# Mutating an antibody Fv against an ArpU family regulator

The target was an ArpU family transcriptional regulator from Paenibacillus.

Target sequence: MENARFKQVKKTLMDAAILKIAFDERSPDDDQRIQEFRSIAESVELAVCQLTSQEQTLINSRYFNNEAMDTTDPEVYRAMGISAASYYKIRLKAFEKLAEHLHLGVDQIDDT

Starting Fv, with heavy (H:) and light (L:) chains each numbered sequentially: VH: QVQLQQSGPGLVKPSGTLSLTCAVSGASISRGYQWSWVRQSPGRGLEWIGGIFGNGFAFYSPSLKSRVTMSVDQPKNQFSLHLTSVTAADTAVYYCARLDKNSAYWGQGTLVTVSS VL: DIQLTQSPSSLSVSVGDRVTITCRASQAIGKKLAWYQQKPGKAPKLLLYAASNLASGVPSRFSGSGSGTDFTLTISSLQPEDFATYYCQHSGLLIFFGGGTKVEIK

Predicted structure:
């Protein structure tokens, strides 16, 4: 079952992908808020680069591209040429690593 | 305004490697679009070869993936196709393309002939 | 692998005719289907996307329908410039084209 930590990883990836795409073509100094969001997107990109090749393929194809919102899990594992069971196992391992590398916690006791 | 300009040799010897490059203008290749190669042999239909994203990850047609690689050169705003171990069956017009959900951009096409 | 089967493979028709071309996918693809027109010596041109949406600059005599596995391209009244080959395309991470339908003058 997907837990809160993995839901947070998914959201973080999707948000970073949108930010990266939106800001790749802009000046680095356009806005201080843009600089902060770019730093977050770069941190996510670095964490993804530390994954295995299969994990990177999965994460980039499903979450980290312009058409991620229109992409489905079956579409990705079909394209990767692996079974659904293998796909979700790889995704779980990728999410565990990303949660660790990005310091995403299950128990963020009301840092409200 | 997006334009795709192809270059590369039109004649390849059997068992050699077909290599083509597509230069992109009017858009950055680093965006999260899929940049594709498509071919069309004489008298046959369109066949997608593969697609690559600006960060270098690629998907290839299942029928060709053992012989195909693609690459991106972000500084030059270009992407390339390499197809190895070619035979006469690989003789075709090759197109680079960006095939979005609601738009399509095509290169001019390159006839590549595989012949001794 | 998704296979797209177009029918017919060719049509012999006259200006003014209503033309219907079908595309059947080997498995359900929702509305992720596009139609292209290609004239000899030229790159394909996008006509319709998401099964039924006209691409920019495409005349309203072109229409599309379908969802799932069965899709149709219709030309309500064929014009001289519509003699061409038409392809359907599945727009996923892997891309597949139909075999084409050649529309020729009778």
């Amino acid at each position: 079952m997907e837990n809160a930590r993995f839901k947070q990883v998914k959201k973080t990836l999707m948000d970073a992908a949108i930010l990266k795409i939106a800001f790749d073509e802009r000046s680095p100094d356009d806005d201080q808020r843009i600089q902060e969001f770019r730093s977050i997107a770069e941190s996510v990109e670095l964490a993804v680069c530390q994954l295995t090749s299969q994990e990177q393929t999965l994460i980039n194809s499903r979450y980290f591209n312009n058409e991620a919102m229109d992409t489905t899990d079956p579409e990705v594992y079909r394209a990767m040429g692996i079974s659904a069971a293998s796909y979700y196992k790889i995704r779980l391992k990728a999410f565990e690593k990303l949660a660790e590398h990005l310091h995403l916690g299950v128990d963020q006791i009301d840092d409200t | 305004q997006v334009q795709l300009q192809q270059s590369g040799p039109g004649l390849v010897k059997p068992s050699g490697t077909l290599s083509l490059t597509c230069a992109v203008s009017g858009a950055s290749i680093s965006r999260g679009y899929q940049w594709s190669w498509v071919r069309q042999s004489p008298g046959r239909g369109l066949e997608w070869i593969g697609g690559i994203f600006g960060n270098g990850f690629a998907f290839y047609s299942p029928s060709l993936k053992s012989r195909v690689t693609m690459s991106v050169d972000q500084p030059k705003n270009q992407f390339s196709l390499h197809l190895t171990s070619v035979t006469a069956a690989d003789t075709a017009v090759y197109y680079c393309a960006r095939l979005d959900k609601n738009s399509a951009y095509w290169g001019q096409g390159t006839l590549v002939t595989v012949s001794s | 692998d998704i296979q797209l089967t177009q029918s017919p493979s060719s049509l012999s028709v006259s200006v003014g005719d209503r033309v219907t071309i079908t595309c059947r996918a080997s498995q359900a693809i929702g509305k992720k289907l596009a139609w292209y027109q290609q004239k000899p010596g030229k790159a394909p041109k996008l006509l319709l996307y998401a099964a039924s949406n006209l691409a920019s600059g495409v005349p309203s005599r072109f229409s599309g329908s379908g969802s799932g596995t069965d899709f149709t391209l219709t030309i309500s009244s064929l014009q001289p410039e519509d003699f061409a080959t038409y392809y359907c395309q599945h727009s996923g991470l892997l891309i597949f084209f139909g075999g084409g339908t050649k529309v020729e003058i009778k």

All structures and binding outcomes here were computed by a model, and none was measured.

## Design 1

The predicted binding call for H:Phe57 to Lys, H:Phe59 to Ala and L:Ser91 to Pro was a large loss. In the starting template, both CDR-H2 rings lay against target helices, H:Phe57 at Asn60 and Ser61, and H:Phe59 at Thr57, Ser61 and Ala79. L:Ser91 in CDR-L3 had no stable contact. The variant could not be placed reliably, so lost packing was only a possible cause.

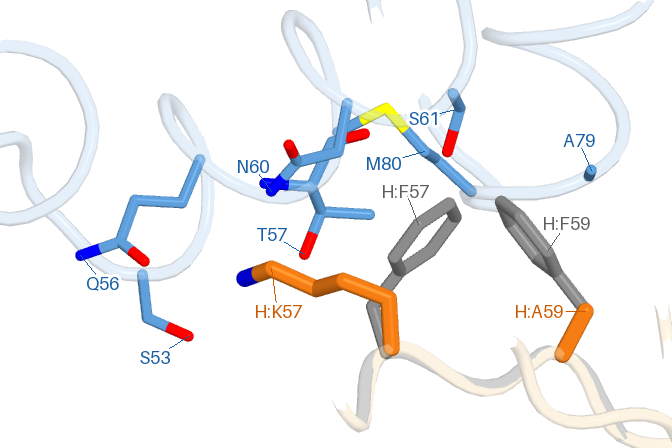
H:Phe57 to Lys and H:Phe59 to Ala overlaid on the template's pose, with old side chains gray, new ones orange, and target residues including Thr57, Asn60, Ser61 and Ala79 blue. In every panel, a dashed line is a polar contact in that particular model; the text counts only contacts that most of the models share.

## Design 2

As far as predicted binding went, H:Ser28 to Gly, H:Phe53 to Ser and H:Phe57 to Arg were detrimental. H:Ser28 in CDR-H1 had no regular partner, but the CDR-H2 mutations removed rings from target Asn65, Asn60 and Ser61. Polar replacements may have covered that surface poorly, though no trustworthy pose emerged to show it.

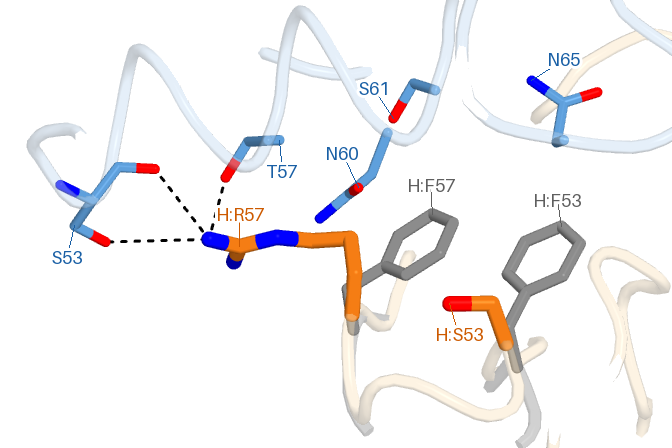
H:Phe57 to Arg and H:Phe53 to Ser, with target Asn60, Ser61 and Asn65.

## Design 3

The expected effect on affinity of H:Phe57 to Thr was beneficial. Where the ring had rested on target Asn60 and Ser61, threonine hydrogen-bonded to Asn60 and packed against target Thr57. H:Asn55 also gained packing with target Asn60, and H:Lys101 with target Glu67. A short side chain carrying both a hydroxyl and a methyl apparently suited this polar helix face. This design became the template.

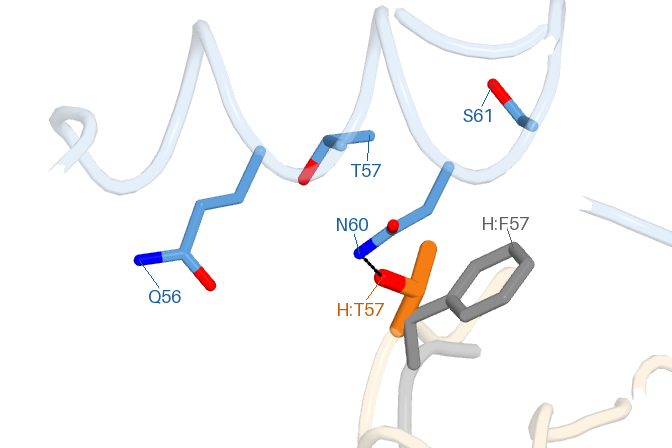
H:Phe57 to Thr, with target Gln56, Thr57, Asn60 and Ser61.

## Design 4

Computed against the template, H:Gly32 to Tyr with H:Asp100 to Trp was negative for binding. In CDR-H1, tyrosine reached target Lys20, Phe64 and Asn65 and hydrogen-bonded to Glu45, but glycine's backbone bond with target Asn66 disappeared. In CDR-H3, tryptophan replaced a like-charge approach to target Glu67 with packing and a hydrogen bond, while H:Lys101 lost its hold on that glutamate. The new contacts seemingly did not repay those displaced.

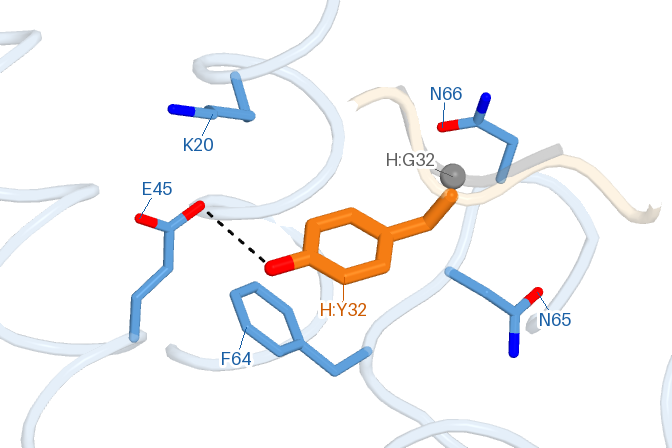
H:Gly32 to Tyr, with target Lys20, Glu45, Phe64, Asn65 and Asn66.

## Design 5

For this binder, H:Lys101 to Arg was predicted to be about binding-neutral. Arginine kept this CDR-H3 position's salt bridge to target Asp70 and backbone hydrogen bond to Glu67, losing only the packing on Glu67. Either positive side chain appeared adequate beside these acids, and the template retained lysine.

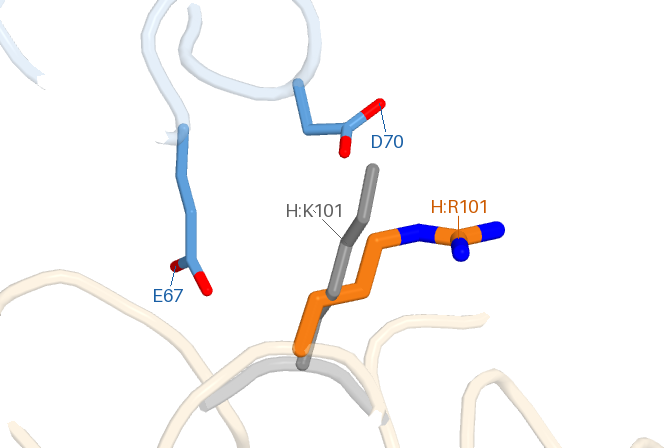
H:Lys101 to Arg, with target Glu67 and Asp70.

## Design 6

The modelled binding call for H:Phe53 to Thr was a loss. The CDR-H2 ring had leaned on target Asn65, whereas threonine found no lasting contact. H:Gly32 and H:Tyr33 also lost their respective backbone bond and packing with target Asn66. The ring may therefore have helped seat CDR-H1, and relief of the like-charge contact between H:Asp100 and target Glu67 evidently did not compensate.

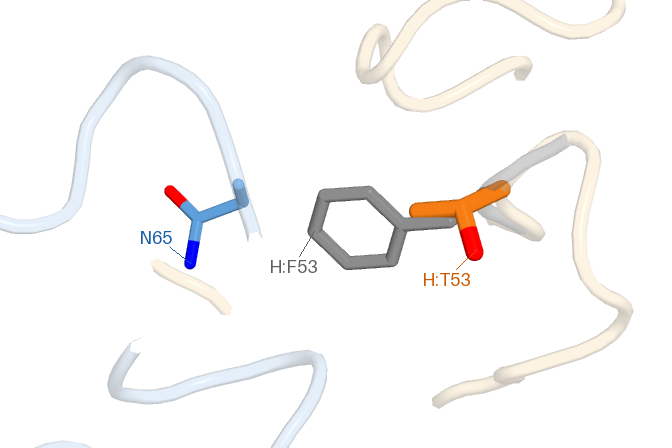
H:Phe53 to Thr, with target Asn65.

## Design 7

As far as computed binding went, H:Gly32 to Pro with H:Asn55 to Ser was beneficial. Proline preserved the backbone bond with target Asn66 while settling against Ala17, Lys20, Ile21 and Asn65. Its ring plausibly buried nonpolar surface and stiffened CDR-H1. In CDR-H2, serine kept the hydrogen bond to target Asn60 without asparagine's packing, and H:Phe53 gained contact with target Ser61. Both mutations entered the template, their separate contributions unresolved.

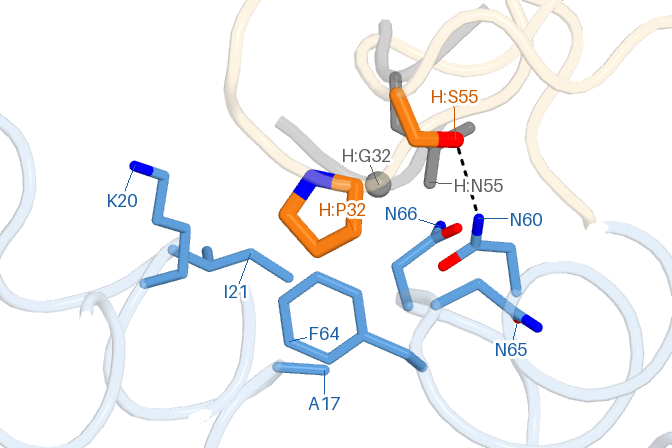
H:Gly32 to Pro and H:Asn55 to Ser, with target Ala17, Lys20, Ile21, Asn60, Asn65 and Asn66.

## Design 8

The predicted effect on affinity of H:Pro32 to Tyr, H:Phe53 to Tyr and H:Ser55 to Asp was detrimental. H:Tyr32 still covered target Ala17, Lys20 and Ile21 and added a hydrogen bond to Glu45, but lacked the Asn66 backbone bond. H:Tyr53 lost the packing on target Ser61 and Asn65, while H:Asp55 still bonded to target Asn60. H:Ser28 and H:Ser30 both released target Asp24, suggesting that added bulk had unsettled CDR-H1.

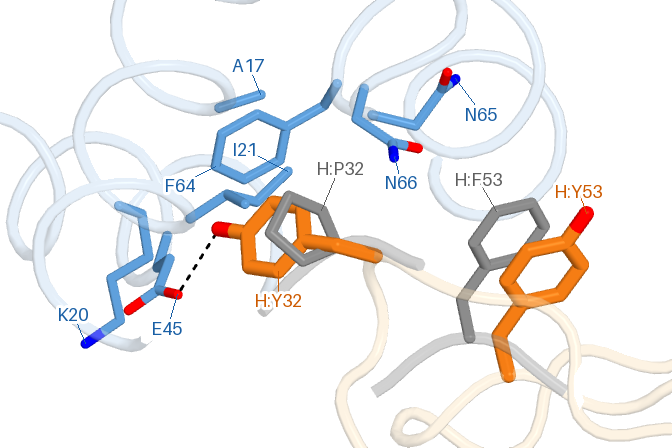
H:Pro32 to Tyr and H:Phe53 to Tyr, with target Ala17, Lys20, Ile21, Glu45 and Asn65.

## Design 9

Computed against the template, H:Ser30 to Asp was strongly negative for binding. This CDR-H1 serine had hydrogen-bonded to target Asp24. The aspartate instead lay against target Met14 in a shifted pose, and H:Arg31 and H:Tyr33 no longer packed against target Ile21. Repulsion from target Asp24 probably drove the loop away.

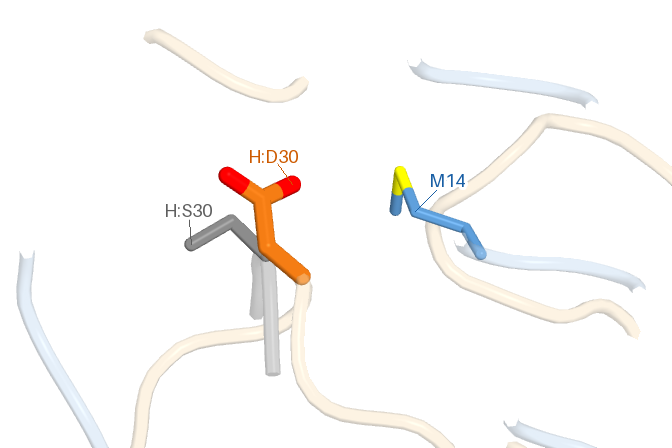
H:Ser30 to Asp, with the old binder overlaid on the new pose beside target Met14.

## Design 10

For this binder, H:Gly26 to Tyr, H:Tyr33 to Trp and L:Lys32 to His greatly hindered predicted binding. H:Gly26 had no consistent contact, and H:Tyr33 had rested on target Ile21 and Asn66. L:Lys32 in CDR-L1 had bonded to the backbone of target Asp70 and formed a salt bridge with Glu75, which a mostly uncharged histidine would struggle to keep. Without a dependable pose, the cause stayed uncertain.

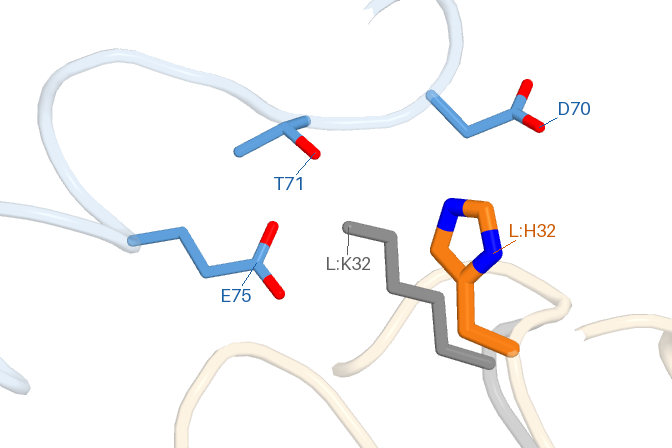
L:Lys32 to His overlaid on the template's pose, with target Asp70, Thr71 and Glu75.

## Design 11

The predicted binding call for H:Phe53 to Tyr, H:Phe59 to His and L:Gly30 to Ser was a gain. Histidine traded phenylalanine's packing across target Thr57, Ser61, Ala79 and Met80 for a hydrogen bond to Ser61. H:Tyr53 stayed on target Asn65 but left Ser61, and CDR-L1 position 30 still had no steady partner. L:Leu93 lost contacts with target Glu75 and Ala79. A polar ring may have matched the target serine better, but the contacts only partly explained the gain. All three mutations joined the template.

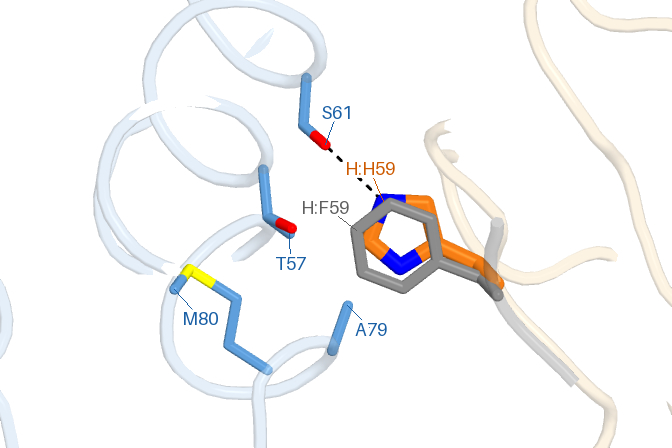
H:Phe59 to His, with target Thr57, Ser61, Ala79 and Met80.

## Design 12

As far as modelled binding went, H:Ser28 to Arg, H:His59 to Phe and L:Ile95 to Val were highly detrimental. Arginine touched target Asp24 without serine's hydrogen bond. Phenylalanine recovered packing on target Thr57, Ser61 and Ala79 but could not hydrogen-bond to Ser61. In CDR-L3, neither residue at position 95 engaged the target steadily, and L:Leu94 came off target Ala79. Packing seemed a poor substitute for the lost polar interactions.

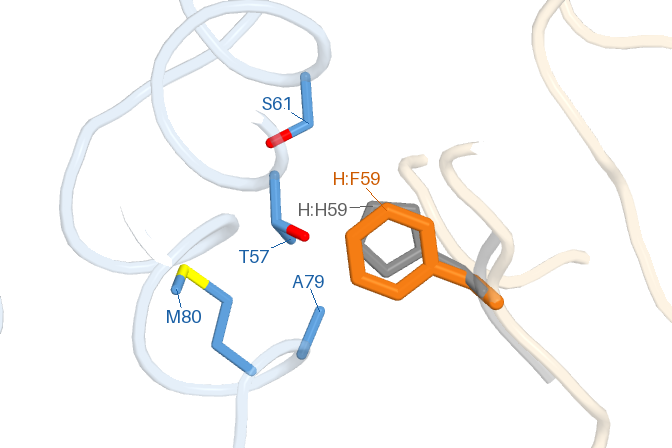
H:His59 to Phe, with target Thr57, Ser61, Ala79 and Met80.

## Design 13

The expected effect on affinity of H:Pro32 to Asn was severely detrimental. The backbone bond with target Asn66 survived, but packing against Ala17, Lys20, Ile21, Phe64 and Asn65 vanished. H:Ser28 and H:Ser30 also lost their bonds to target Asp24. This single mutation implied that the proline ring supported the surrounding loop, and that the backbone bond alone was insufficient.

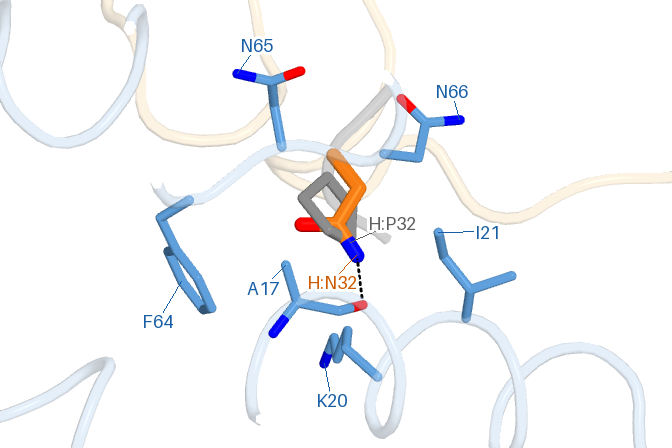
H:Pro32 to Asn, with target Ala17, Lys20, Ile21, Phe64, Asn65 and Asn66.

## Design 14

Computed against the template, H:Ser28 to Arg alone was roughly flat for binding and was not kept. Packing against target Asp24 and Glu25 replaced the hydrogen bond to Asp24, and L:Leu93 regained a backbone bond to target Glu75. This tolerance suggested that design 12 had suffered from H:His59 to Phe, L:Ile95 to Val, or the mutations acting together.

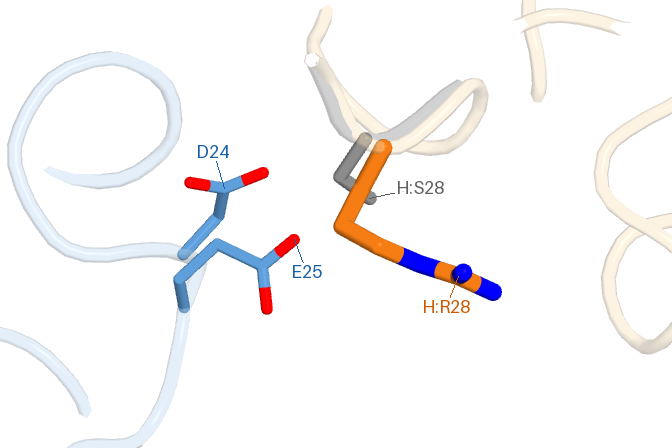
H:Ser28 to Arg, with target Asp24 and Glu25.

## Design 15

For this binder, H:Ala27 to Ser, H:Ser30 to Ile and H:Arg31 to Gln hindered predicted binding. CDR-H1 position 27 only grazed the target either way. Isoleucine engaged target Lys20 instead of Asp24, which also lost its bond with H:Ser28. Glutamine kept the hydrogen bond to target Ile21's backbone but gave up arginine's salt bridge with Glu25. The loop probably matched this acidic patch less well.

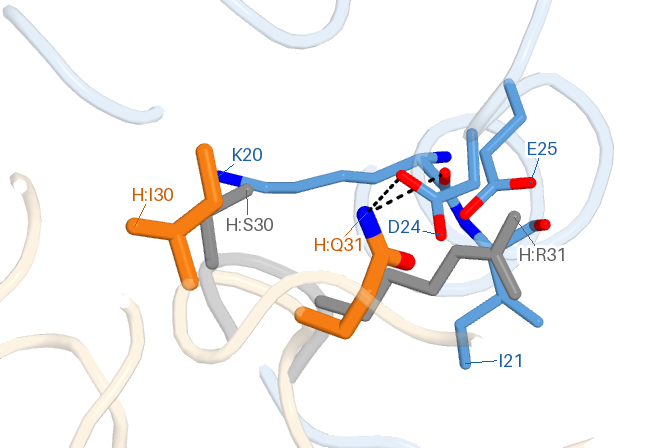
H:Arg31 to Gln and H:Ser30 to Ile, with target Lys20, Ile21, Asp24 and Glu25.

## Design 16

The computed binding call for H:Pro32 to Arg was a large loss. Arginine formed a salt bridge with target Glu45 and a hydrogen bond to Asn60, and retained contacts with Phe64, Asn65 and Asn66. However, it left target Ala17, Lys20 and Ile21, and H:Ser28 lost its bond to target Asp24. Proline's compact fit against that helix appeared to outweigh a new charge pair.

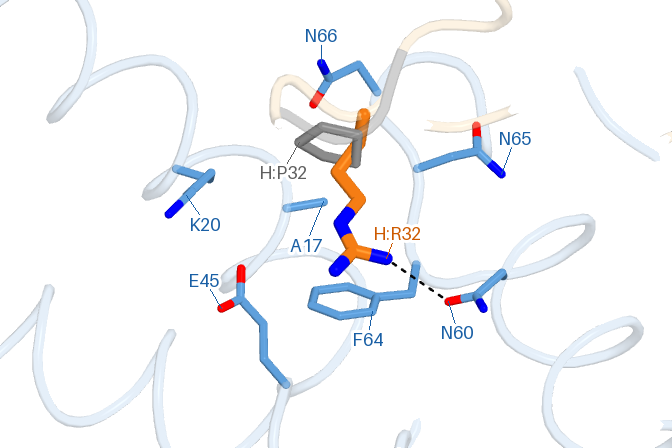
H:Pro32 to Arg, with target Ala17, Lys20, Glu45, Asn60 and Phe64.

## Design 17

As far as predicted binding went, H:Ser30 to Glu with L:Lys32 to Glu was strongly detrimental. Both positions had faced target acids, Asp24 for the serine and Asp70 and Glu75 for the lysine. The Fv took a different pose, with H:Glu30 against target Met14 and L:Glu32 just brushing target Ser27. Charge repulsion was the likely cause, as in design 9.

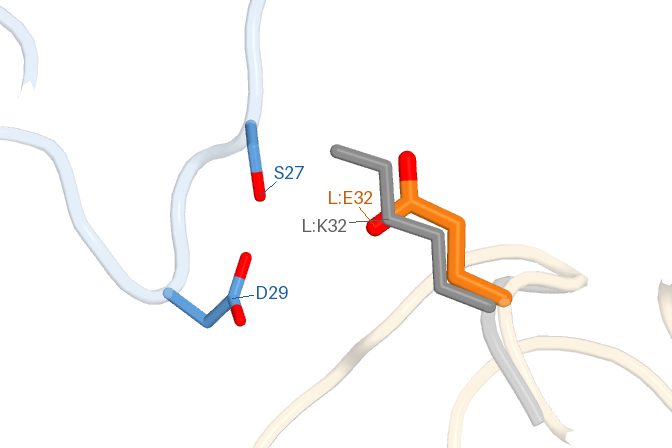
L:Lys32 to Glu, with the old binder overlaid on the new pose beside target Ser27 and Asp29.

## The final template and the target's preferences

Design 11 was the best overall, with a confidently modelled interface and far better predicted binding than the start. It carried H:Gly32 to Pro, H:Phe53 to Tyr, H:Asn55 to Ser, H:Phe57 to Thr, H:Phe59 to His and L:Gly30 to Ser.

Final sequence: VH: QVQLQQSGPGLVKPSGTLSLTCAVSGASISRPYQWSWVRQSPGRGLEWIGGIYGSGTAHYSPSLKSRVTMSVDQPKNQFSLHLTSVTAADTAVYYCARLDKNSAYWGQGTLVTVSS VL: DIQLTQSPSSLSVSVGDRVTITCRASQAISKKLAWYQQKPGKAPKLLLYAASNLASGVPSRFSGSGSGTDFTLTISSLQPEDFATYYCQHSGLLIFFGGGTKVEIK

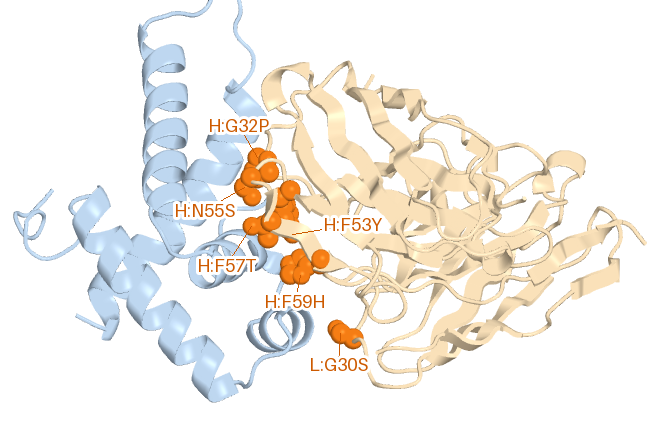
The whole final complex, with the target pale blue, the binder pale orange and side chains that differ from the start as orange spheres.

In CDR-H1, the predictions favored compact, nonpolar H:Pro32, which combined packing on target Ala17, Lys20 and Ile21 with a backbone bond to Asn66. No alternative tried there did both. The target's Asp24 and Glu25 were matched by the small hydrogen-bond donor H:Ser30 and positive H:Arg31, while H:Ser28 tolerated arginine.

In CDR-H2, they favored an aromatic ring at position 53 against target Asn65, and small polar H:Thr57 beside target Asn60. H:Ser55 and H:His59 supplied hydrogen bonds to target Asn60 and Ser61, although neither was tested alone.

Elsewhere, the favored designs kept positive side chains facing target Asp70 and Glu75, namely L:Lys32 and H:Lys101, with arginine an equal substitute for the latter. L:Leu93 and L:Leu94 covered nonpolar target Val76 and Ala79.

The predictions disfavored acids opposite the target's acidic patches, a small residue in place of the ring facing target Asn65, and replacing H:Pro32, even when the substitute made attractive new polar contacts.